# A nanobody against a plant expansin-like domain

An aspartate sits in a loop beside a patch of leucines and isoleucine, a negative charge at the edge of an oily surface. It belongs to our target, the expansin-like EG45 domain-containing protein of Platanthera zijinensis. What should a nanobody place against it?

Target: MRAASACFGFEDKGVALISLSDKLWDGGKACGSRYFLNCKRGNNDCTEHVGSTAGIVAMVVDNCGDCGGAAMLLSEEVFIGLGKLEVGTVLVSYQRSI

Starting nanobody: EVQLVESGGGLVQAGGFLRLSCELRGSSLSLATMAWFRQAPGKEREFVAGMTVSPTYAEFVKGRFTISRDNAKSTVYLQMSSLKPEDTAIYFCARSRFFTPGFSPKNAQYWGRGTQVTVSS

Folding the sequences together gives this model.
């Protein structure tokens, strides 16, 4: 039984997905927006990337409210592109794009 | 199509044990964030146990339940012991859309149909 996302209902939007906190949700206008995410040094070991545009692009599909104090939740695929899963959180810089 | 198929529920006396199984069909279990939730009549669906890499348990579990996975069989298990009448509920397997240490029903991408566990005194 498939559960709906806030932005796209039951549509499958792939594996590079994020859910935004209320601060970033913009009343739902954020749906379908892409974020460019980069790991910042902190509590997690940033995943190494090649090239000058290192980072992960992810699509907004949902809203998580307060998100447990985080700015956003990341799918596993996005998270491993930024840091180590076993740490549980990763510090990121983010830029919303179209 | 992705499906979650639970099995292993039933009627058991207090102090007993059950092993629940959840088979993930149509997708890889390898990186999946999987969780067990339960819902008793008139109550909200509540988190029981979950894992991507390491297991996490709700406080009420108190070491009585163990979550595990067998990626080769695409199956997640919930080993339940020292069962109490208050554990009576429908147990649901879920796959989360997002990696999160704080498992929530809102983050589920797929739900199983559930399996009934009834613990008699």
């Amino acid at each position: 039984m498939r559960a709906a996302s806030a932005c796209f209902g039951f549509e499958d939007k792939g594996v590079a997905l994020i859910s935004l906190s209320d601060k970033l949700w913009d009343g739902g206008k954020a749906c379908g927006s892409r974020y460019f995410l980069n790991c910042k040094r902190g509590n997690n070991d940033c995943t190494e990337h090649v090239g000058s545009t290192a980072g992960i692009v992810a699509m907004v599909v949902d809203n998580c409210g307060d998100c447990g104090g985080a700015a956003m939740l990341l799918s596993e695929e996005v998270f491993i592109g930024l840091g180590k899963l076993e740490v549980g959180t990763v510090l990121v810089s983010y830029q919303r794009s179209i | 199509e992705v499906q979650l198929v639970e099995s292993g529920g039933g009627l058991v006396q207090a102090g007993g044990f059950l092993r629940l199984s959840c088979e993930l069909r149509g997708s890889s279990l390898s990186l999946a964030t999987m969780a067990w939730f339960r819902q008793a009549p008139g109550k909200e669906r509540e988190f029981v146990a979950g894992m991507t890499v390491s297991p996490t348990y709700a406080e009420f579990v108190k070491g009585r339940f163990t979550i595990s996975r067998d990626n080769a069989k695409s199956t997640v298990y919930l080993q339940m012991s020292s069962l109490k009448p208050e554990d009576t509920a429908i147990y649901f397997c879920a796959r989360s859309r997002f990696f999160t240490p704080g498992f929530s029903p809102k983050n589920a991408q797929y739900w199983g149909r559930g399996t009934q566990v009834t613990v008699s005194s």

Every structure and binding effect here comes from computer prediction, with none measured at the bench. Numbering runs sequentially along each chain rather than following an antibody scheme, and substitutions are always in the binder.

The binder starts out gripping mainly with its CDR3 loop. R97 forms a salt bridge with that aspartate, target D62, while F98 and F99 lie against hydrophobic side chains. Binder residues 109 to 111 run along the target's N-terminus.

## The hydrophobic surface and its edge

Round 1. Would a variant with F98->L and F99->R outcompete the starting design?

Result: No, it is predicted to lose heavily. Binder F98 nestles among target L17, I18, S19, V61, D62, L73 and L74, and F99 rests on target F79, L85 and G88. The variant cannot be placed reliably. Losing a ring or adding charge on this oily surface could each be responsible.

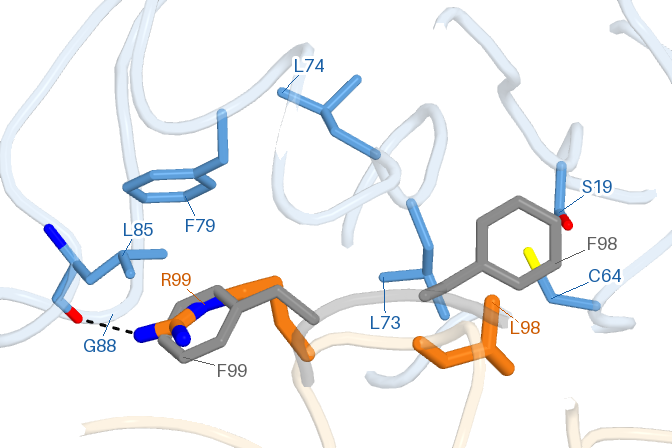
F98->L and F99->R near target L73, L74, F79 and L85, with old side chains gray, new ones orange and target residues blue. Each close-up shows one of several predicted models, with close polar atoms joined by dashes; the text goes by what most predictions agree on, which may be fewer bonds.

Round 2. Is the L31->F variant worse at binding than the running best, still the starting design?

Result: Yes, far worse in the prediction. L31, in CDR1, only grazes target E76, E77 and I80, yet phenylalanine leaves the model without a dependable complex. Perhaps this edge has no room for a rigid ring.

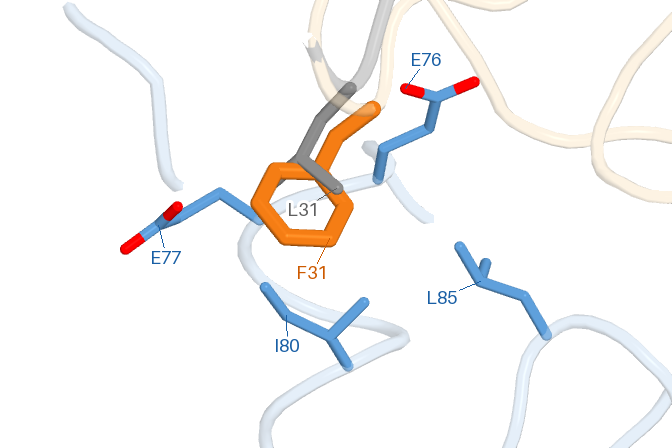
L31->F beside target E76, E77, I80 and L85.

Round 3. Is F98->Y something we would regret ordering?

Result: No, predicted binding improves. Tyrosine keeps the ring's contacts, apart from target V61, and gains a hydrogen bond to target D62. An oily ring with a polar tip seems to suit a hydrophobic patch bordered by an acid. Y98 joins the running best.

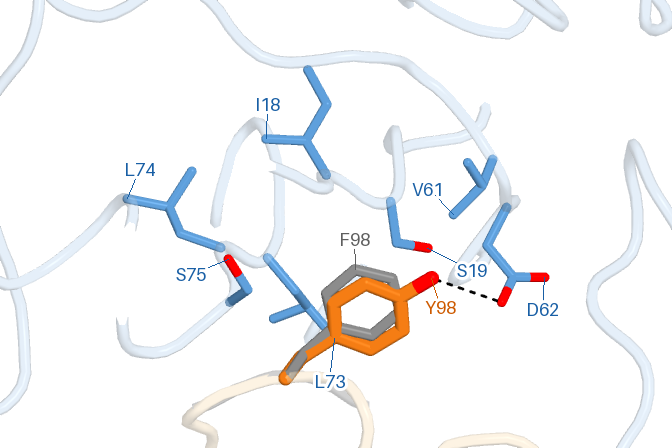
F98->Y among target I18, S19, D62, L73 and L74.

## The rim of the site

Round 4. Would F99->Y with G102->Y outcompete the running best?

Result: Yes, plausibly it would, according to the model. Y99 keeps the backbone hydrogen bond to target L74 and the contacts with E76, F79 and L85, gives up G88, and adds a hydrogen bond to the L85 backbone. In place of a glycine with no lasting contact, Y102 lies on target C67 and G68 and hydrogen-bonds to D66. Either could supply the gain, and both are carried forward.

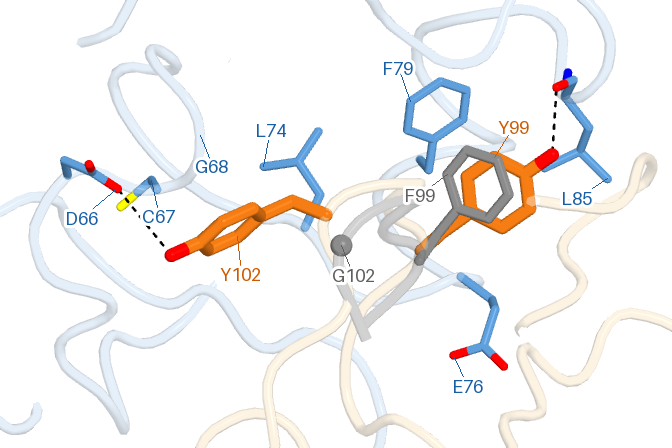
F99->Y and G102->Y with target D66, C67, G68, F79 and L85.

Round 5. Does A108->S bind worse than the running best?

Result: No, the two are predicted to be comparable. Alanine and serine both just brush target A3 from CDR3, so the hydroxyl apparently finds nothing useful to do. A108 stays.

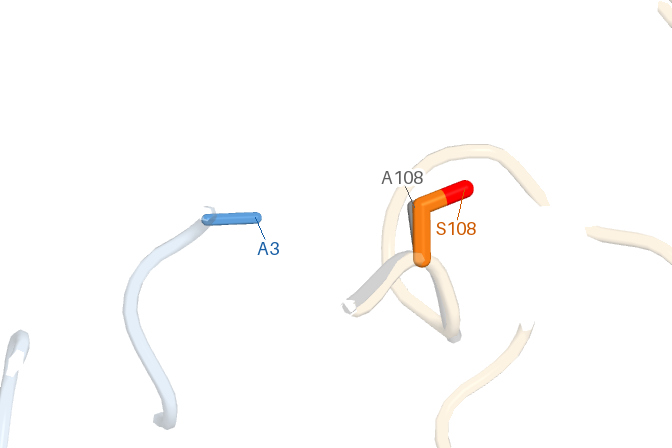
A108->S next to target A3.

Round 6. Would we regret ordering L31->T with P101->R?

Result: No, binding is expected to improve. Where leucine skims target E76 and L85, T31 hydrogen-bonds to the first and sits against the second. Meanwhile, E76 loses a backbone hydrogen bond from binder T33 and a salt bridge from binder R95. P101 lightly touches target G88, whereas R101 has no lasting partner. The small, polar threonine offers the visible explanation, but removing proline could also alter CDR3. Both enter the running best.

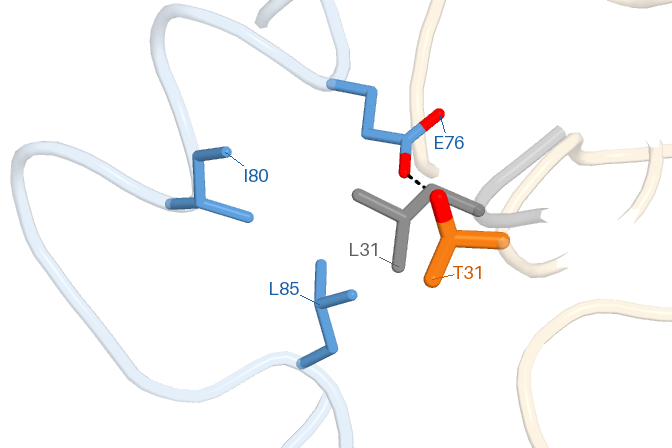
L31->T near target E76, I80 and L85.

## CDR3 around the aspartate

Round 7. Would Y98->H with N107->F outcompete the running best?

Result: No, the model has it losing by a wide margin. H98 hydrogen-bonds to target S19 and keeps L73 and L74, but loses L17, I18 and D62. Neighbouring binder R97 also lets go of target A3 and L17. F107 settles against target C64 and L73, where asparagine only skims L73, and binder T33 and Y110 gain hydrogen bonds. These additions may not repay a less well filled central patch, though the substitutions cannot be judged separately.

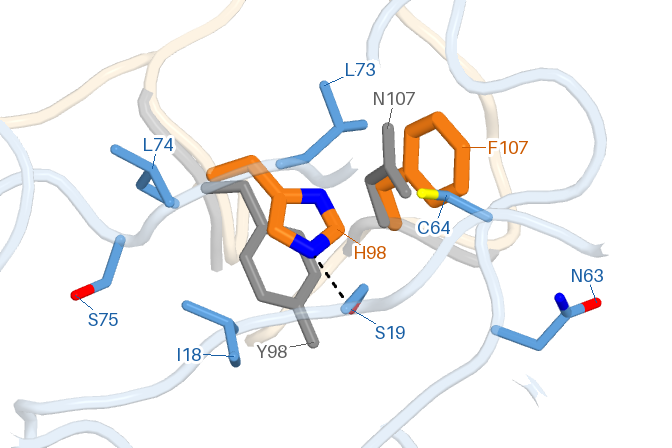
Y98->H and N107->F with target S19, C64, L73 and L74.

Round 8. Is R97->H with A108->M worse at binding than the running best?

Result: Yes, the predicted drop is large. R97 bridges to target D62, hydrogen-bonds to the A3 backbone and lies along S5 and L17. H97 exchanges all this for a backbone hydrogen bond to target E76, and binder Y98 loses its packing against D62. M108, like alanine, hardly meets target A3. Binder K106 and N107 gain contacts around target N63, C64 and L73, but the missing arginine probably matters more.

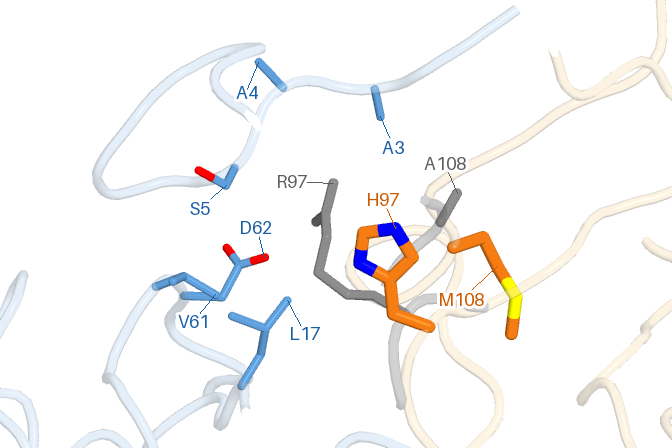
R97->H and A108->M near target A3, S5, L17 and D62.

Round 9. Are A32->Q and Y98->F a pair we would regret ordering?

Result: Probably, as computed binding gets much worse. F98 regains target V61 but cannot hydrogen-bond to D62, reversing the gain of round 3. In CDR1, Q32 only brushes target E76, as alanine does. The lost hydroxyl likely contributes, though glutamine may carry a cost that the contacts do not show.

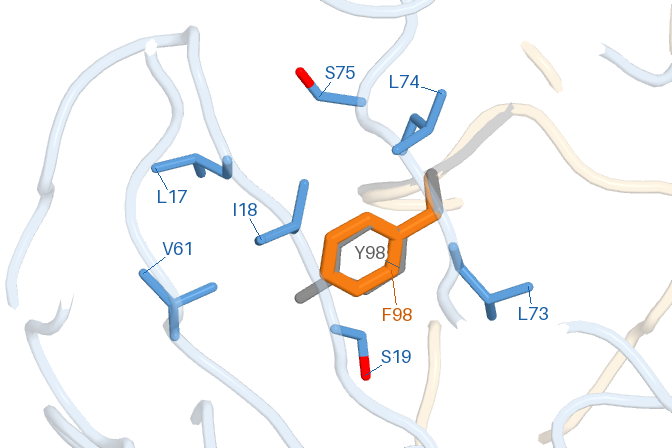
Y98->F among target L17, I18, S19, V61, L73 and L74.

## The flanks of CDR3

Round 10. Would R101->W with Y102->L outcompete the running best?

Result: No, it is predicted to lose, though not drastically. W101 reaches target G88, where arginine has no partner. L102 covers target C67 and G68 just as Y102 does, the tyrosine's bond to D66 being already absent from the running best. The contacts leave this decline unexplained.

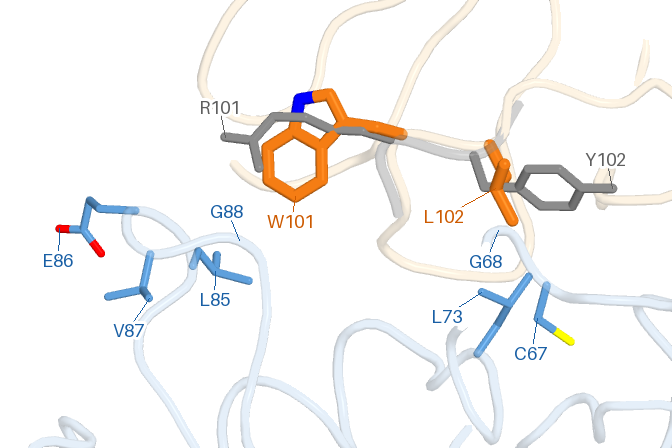
R101->W and Y102->L with target C67, G68 and G88.

Round 11. Does K106->D with A108->Y bind worse than the running best?

Result: Yes, much worse in the model. K106 lightly touches target D62 and N63, and A108 touches target A3. Neither replacement holds a contact, and the nanobody docks differently. Aspartate might be repelled by D62, or tyrosine might be too bulky for a spot where alanine and serine fit.

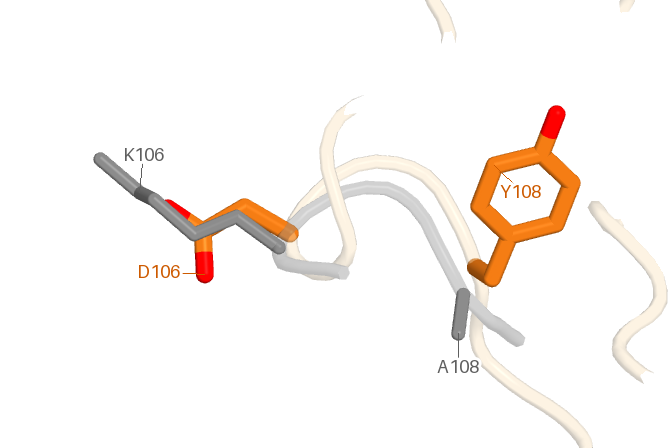
K106->D and A108->Y, with the old binder laid onto the new pose and no target residue close enough to draw.

## From the helical face to the N-terminus

Round 12. Is Y99->D a substitution we would regret ordering?

Result: Probably, since predicted binding falls sharply. Y99 lies against target E76, F79 and L85 and hydrogen-bonds to the L74 and L85 backbones. With aspartate, no trustworthy complex emerges. A short, charged side chain presumably cannot cover this hydrophobic surface, and E76 may repel it.

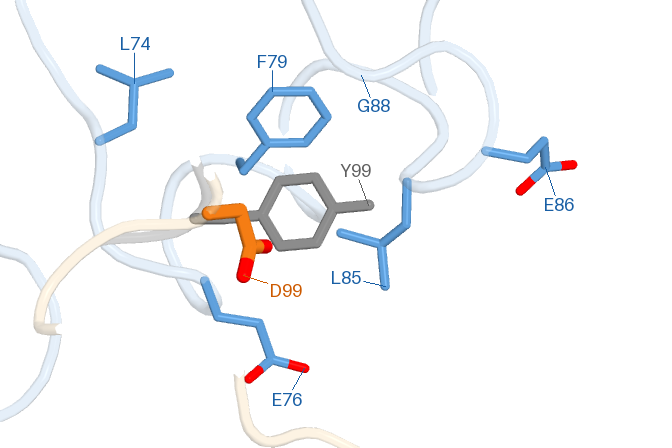
Y99->D laid onto the earlier design's pose, near target L74, E76, F79 and L85.

Round 13. Would R97->L outcompete the running best?

Result: No, it is expected to fall far behind. Leucine keeps target L17 but loses S5, the hydrogen bond to A3 and the salt bridge to D62. A new hydrogen bond from binder Y110 to target R2 does not compensate. This lone substitution suggests that arginine's charged, hydrogen-bonding tip is what counts.

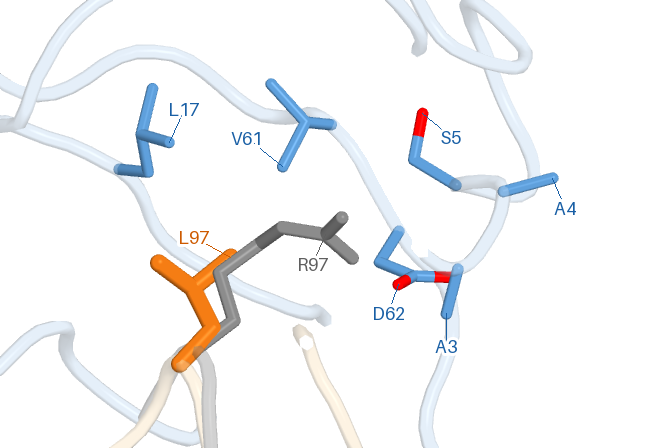
R97->L beside target A3, S5, L17 and D62.

Round 14. Is Y110->R worse at binding than the running best?

Result: Yes, by a large predicted margin. Y110, at the end of CDR3, rests against target R2, and the variant has no reliable placement. Arginine would remove the ring and bring two positive charges together, plausibly unsettling the neighbouring backbone bonds to the target's N-terminus.

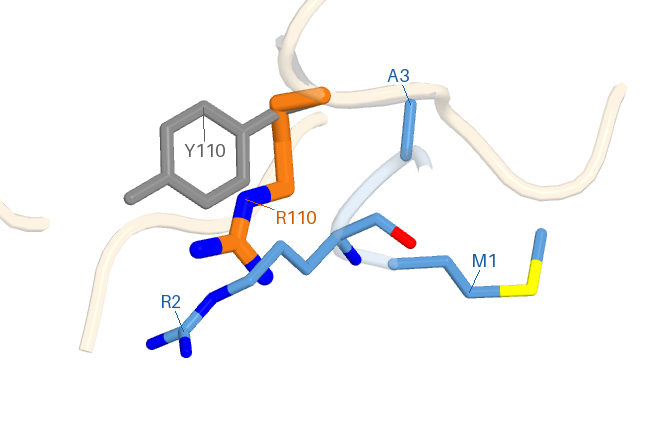
Y110->R laid onto the earlier design's pose, beside target M1, R2 and A3.

## The central rings and their neighbours

Round 15. Would we regret ordering Y99->F with N107->R?

Result: Probably, for modelled binding is far weaker. F99 keeps tyrosine's contacts except the hydrogen bond to the target L85 backbone. R107 trades asparagine's glancing touch on target L73 for a salt bridge to D62 and a hydrogen bond to the N63 backbone, and the nanobody shifts. The lost hydroxyl or the shift could be responsible, so a new salt bridge is no guarantee of improvement.

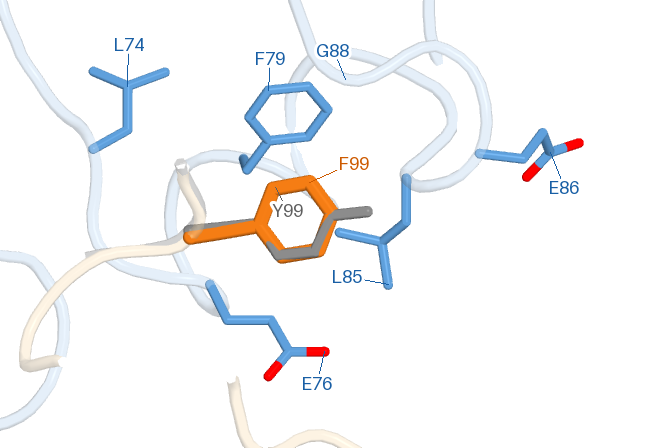
Y99->F near target L74, E76, F79 and L85.

Round 16. Would V53->N with Y98->V outcompete the running best?

Result: No, it is predicted to lose badly. V53, in CDR2, sits against target L85 and E86, while Y98 covers the central patch and bonds to target D62. The model cannot settle on a complex for the variant. Valine is probably too short to replace the ring, and asparagine may be too polar beside L85, but their effects are not separated.

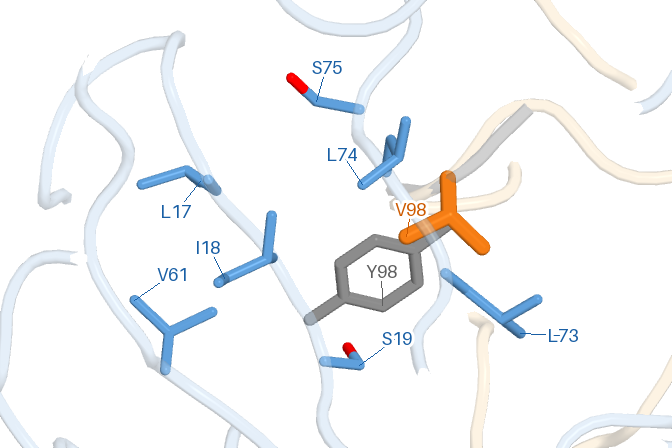
Y98->V among target L17, I18, S19, L73 and L74.

## What this target wants

The best design overall comes from round 6 and carries L31->T, F98->Y, F99->Y, P101->R and G102->Y. It is predicted to bind far better than the start, with a confidently modelled interface.

Final nanobody: EVQLVESGGGLVQAGGFLRLSCELRGSSLSTATMAWFRQAPGKEREFVAGMTVSPTYAEFVKGRFTISRDNAKSTVYLQMSSLKPEDTAIYFCARSRYYTRYFSPKNAQYWGRGTQVTVSS

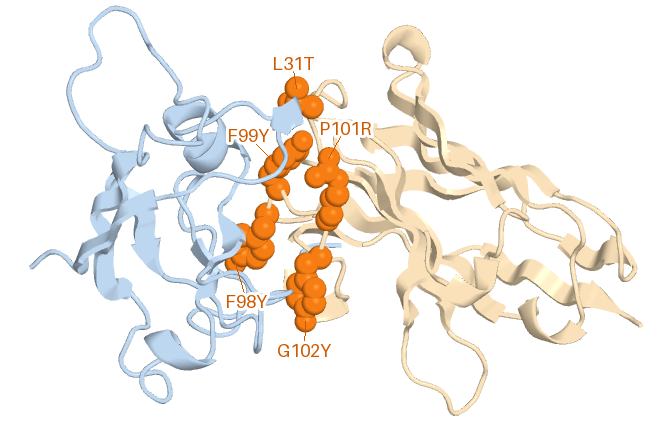
The final complex, with the target pale blue, the binder pale orange and side chains that differ from the start as orange spheres.

The predictions favor a CDR3 core of arginine at 97 and tyrosine at 98, both engaging target D62, with the ring covering the patch around L17, I18, L73 and L74. At 99 they favor an aromatic against target F79 and L85, probably tyrosine. Binder Y110 belongs against target R2, flanked by backbone bonds from Q109 and W111 to target A3 and M1.

At the rim, the favored design has a small polar T31 beside target E76, V53 against L85 and Y102 over C67 and G68, though none of these is tested alone. R101 has no clear interface role, and position 108 accepts alanine or serine.

The predictions argue against removing the charge at 97, shrinking the ring at 98, putting charge at 99, or placing phenylalanine at 31 or arginine at 110. Extra contacts at the rim are not expected to make up for a weakened core.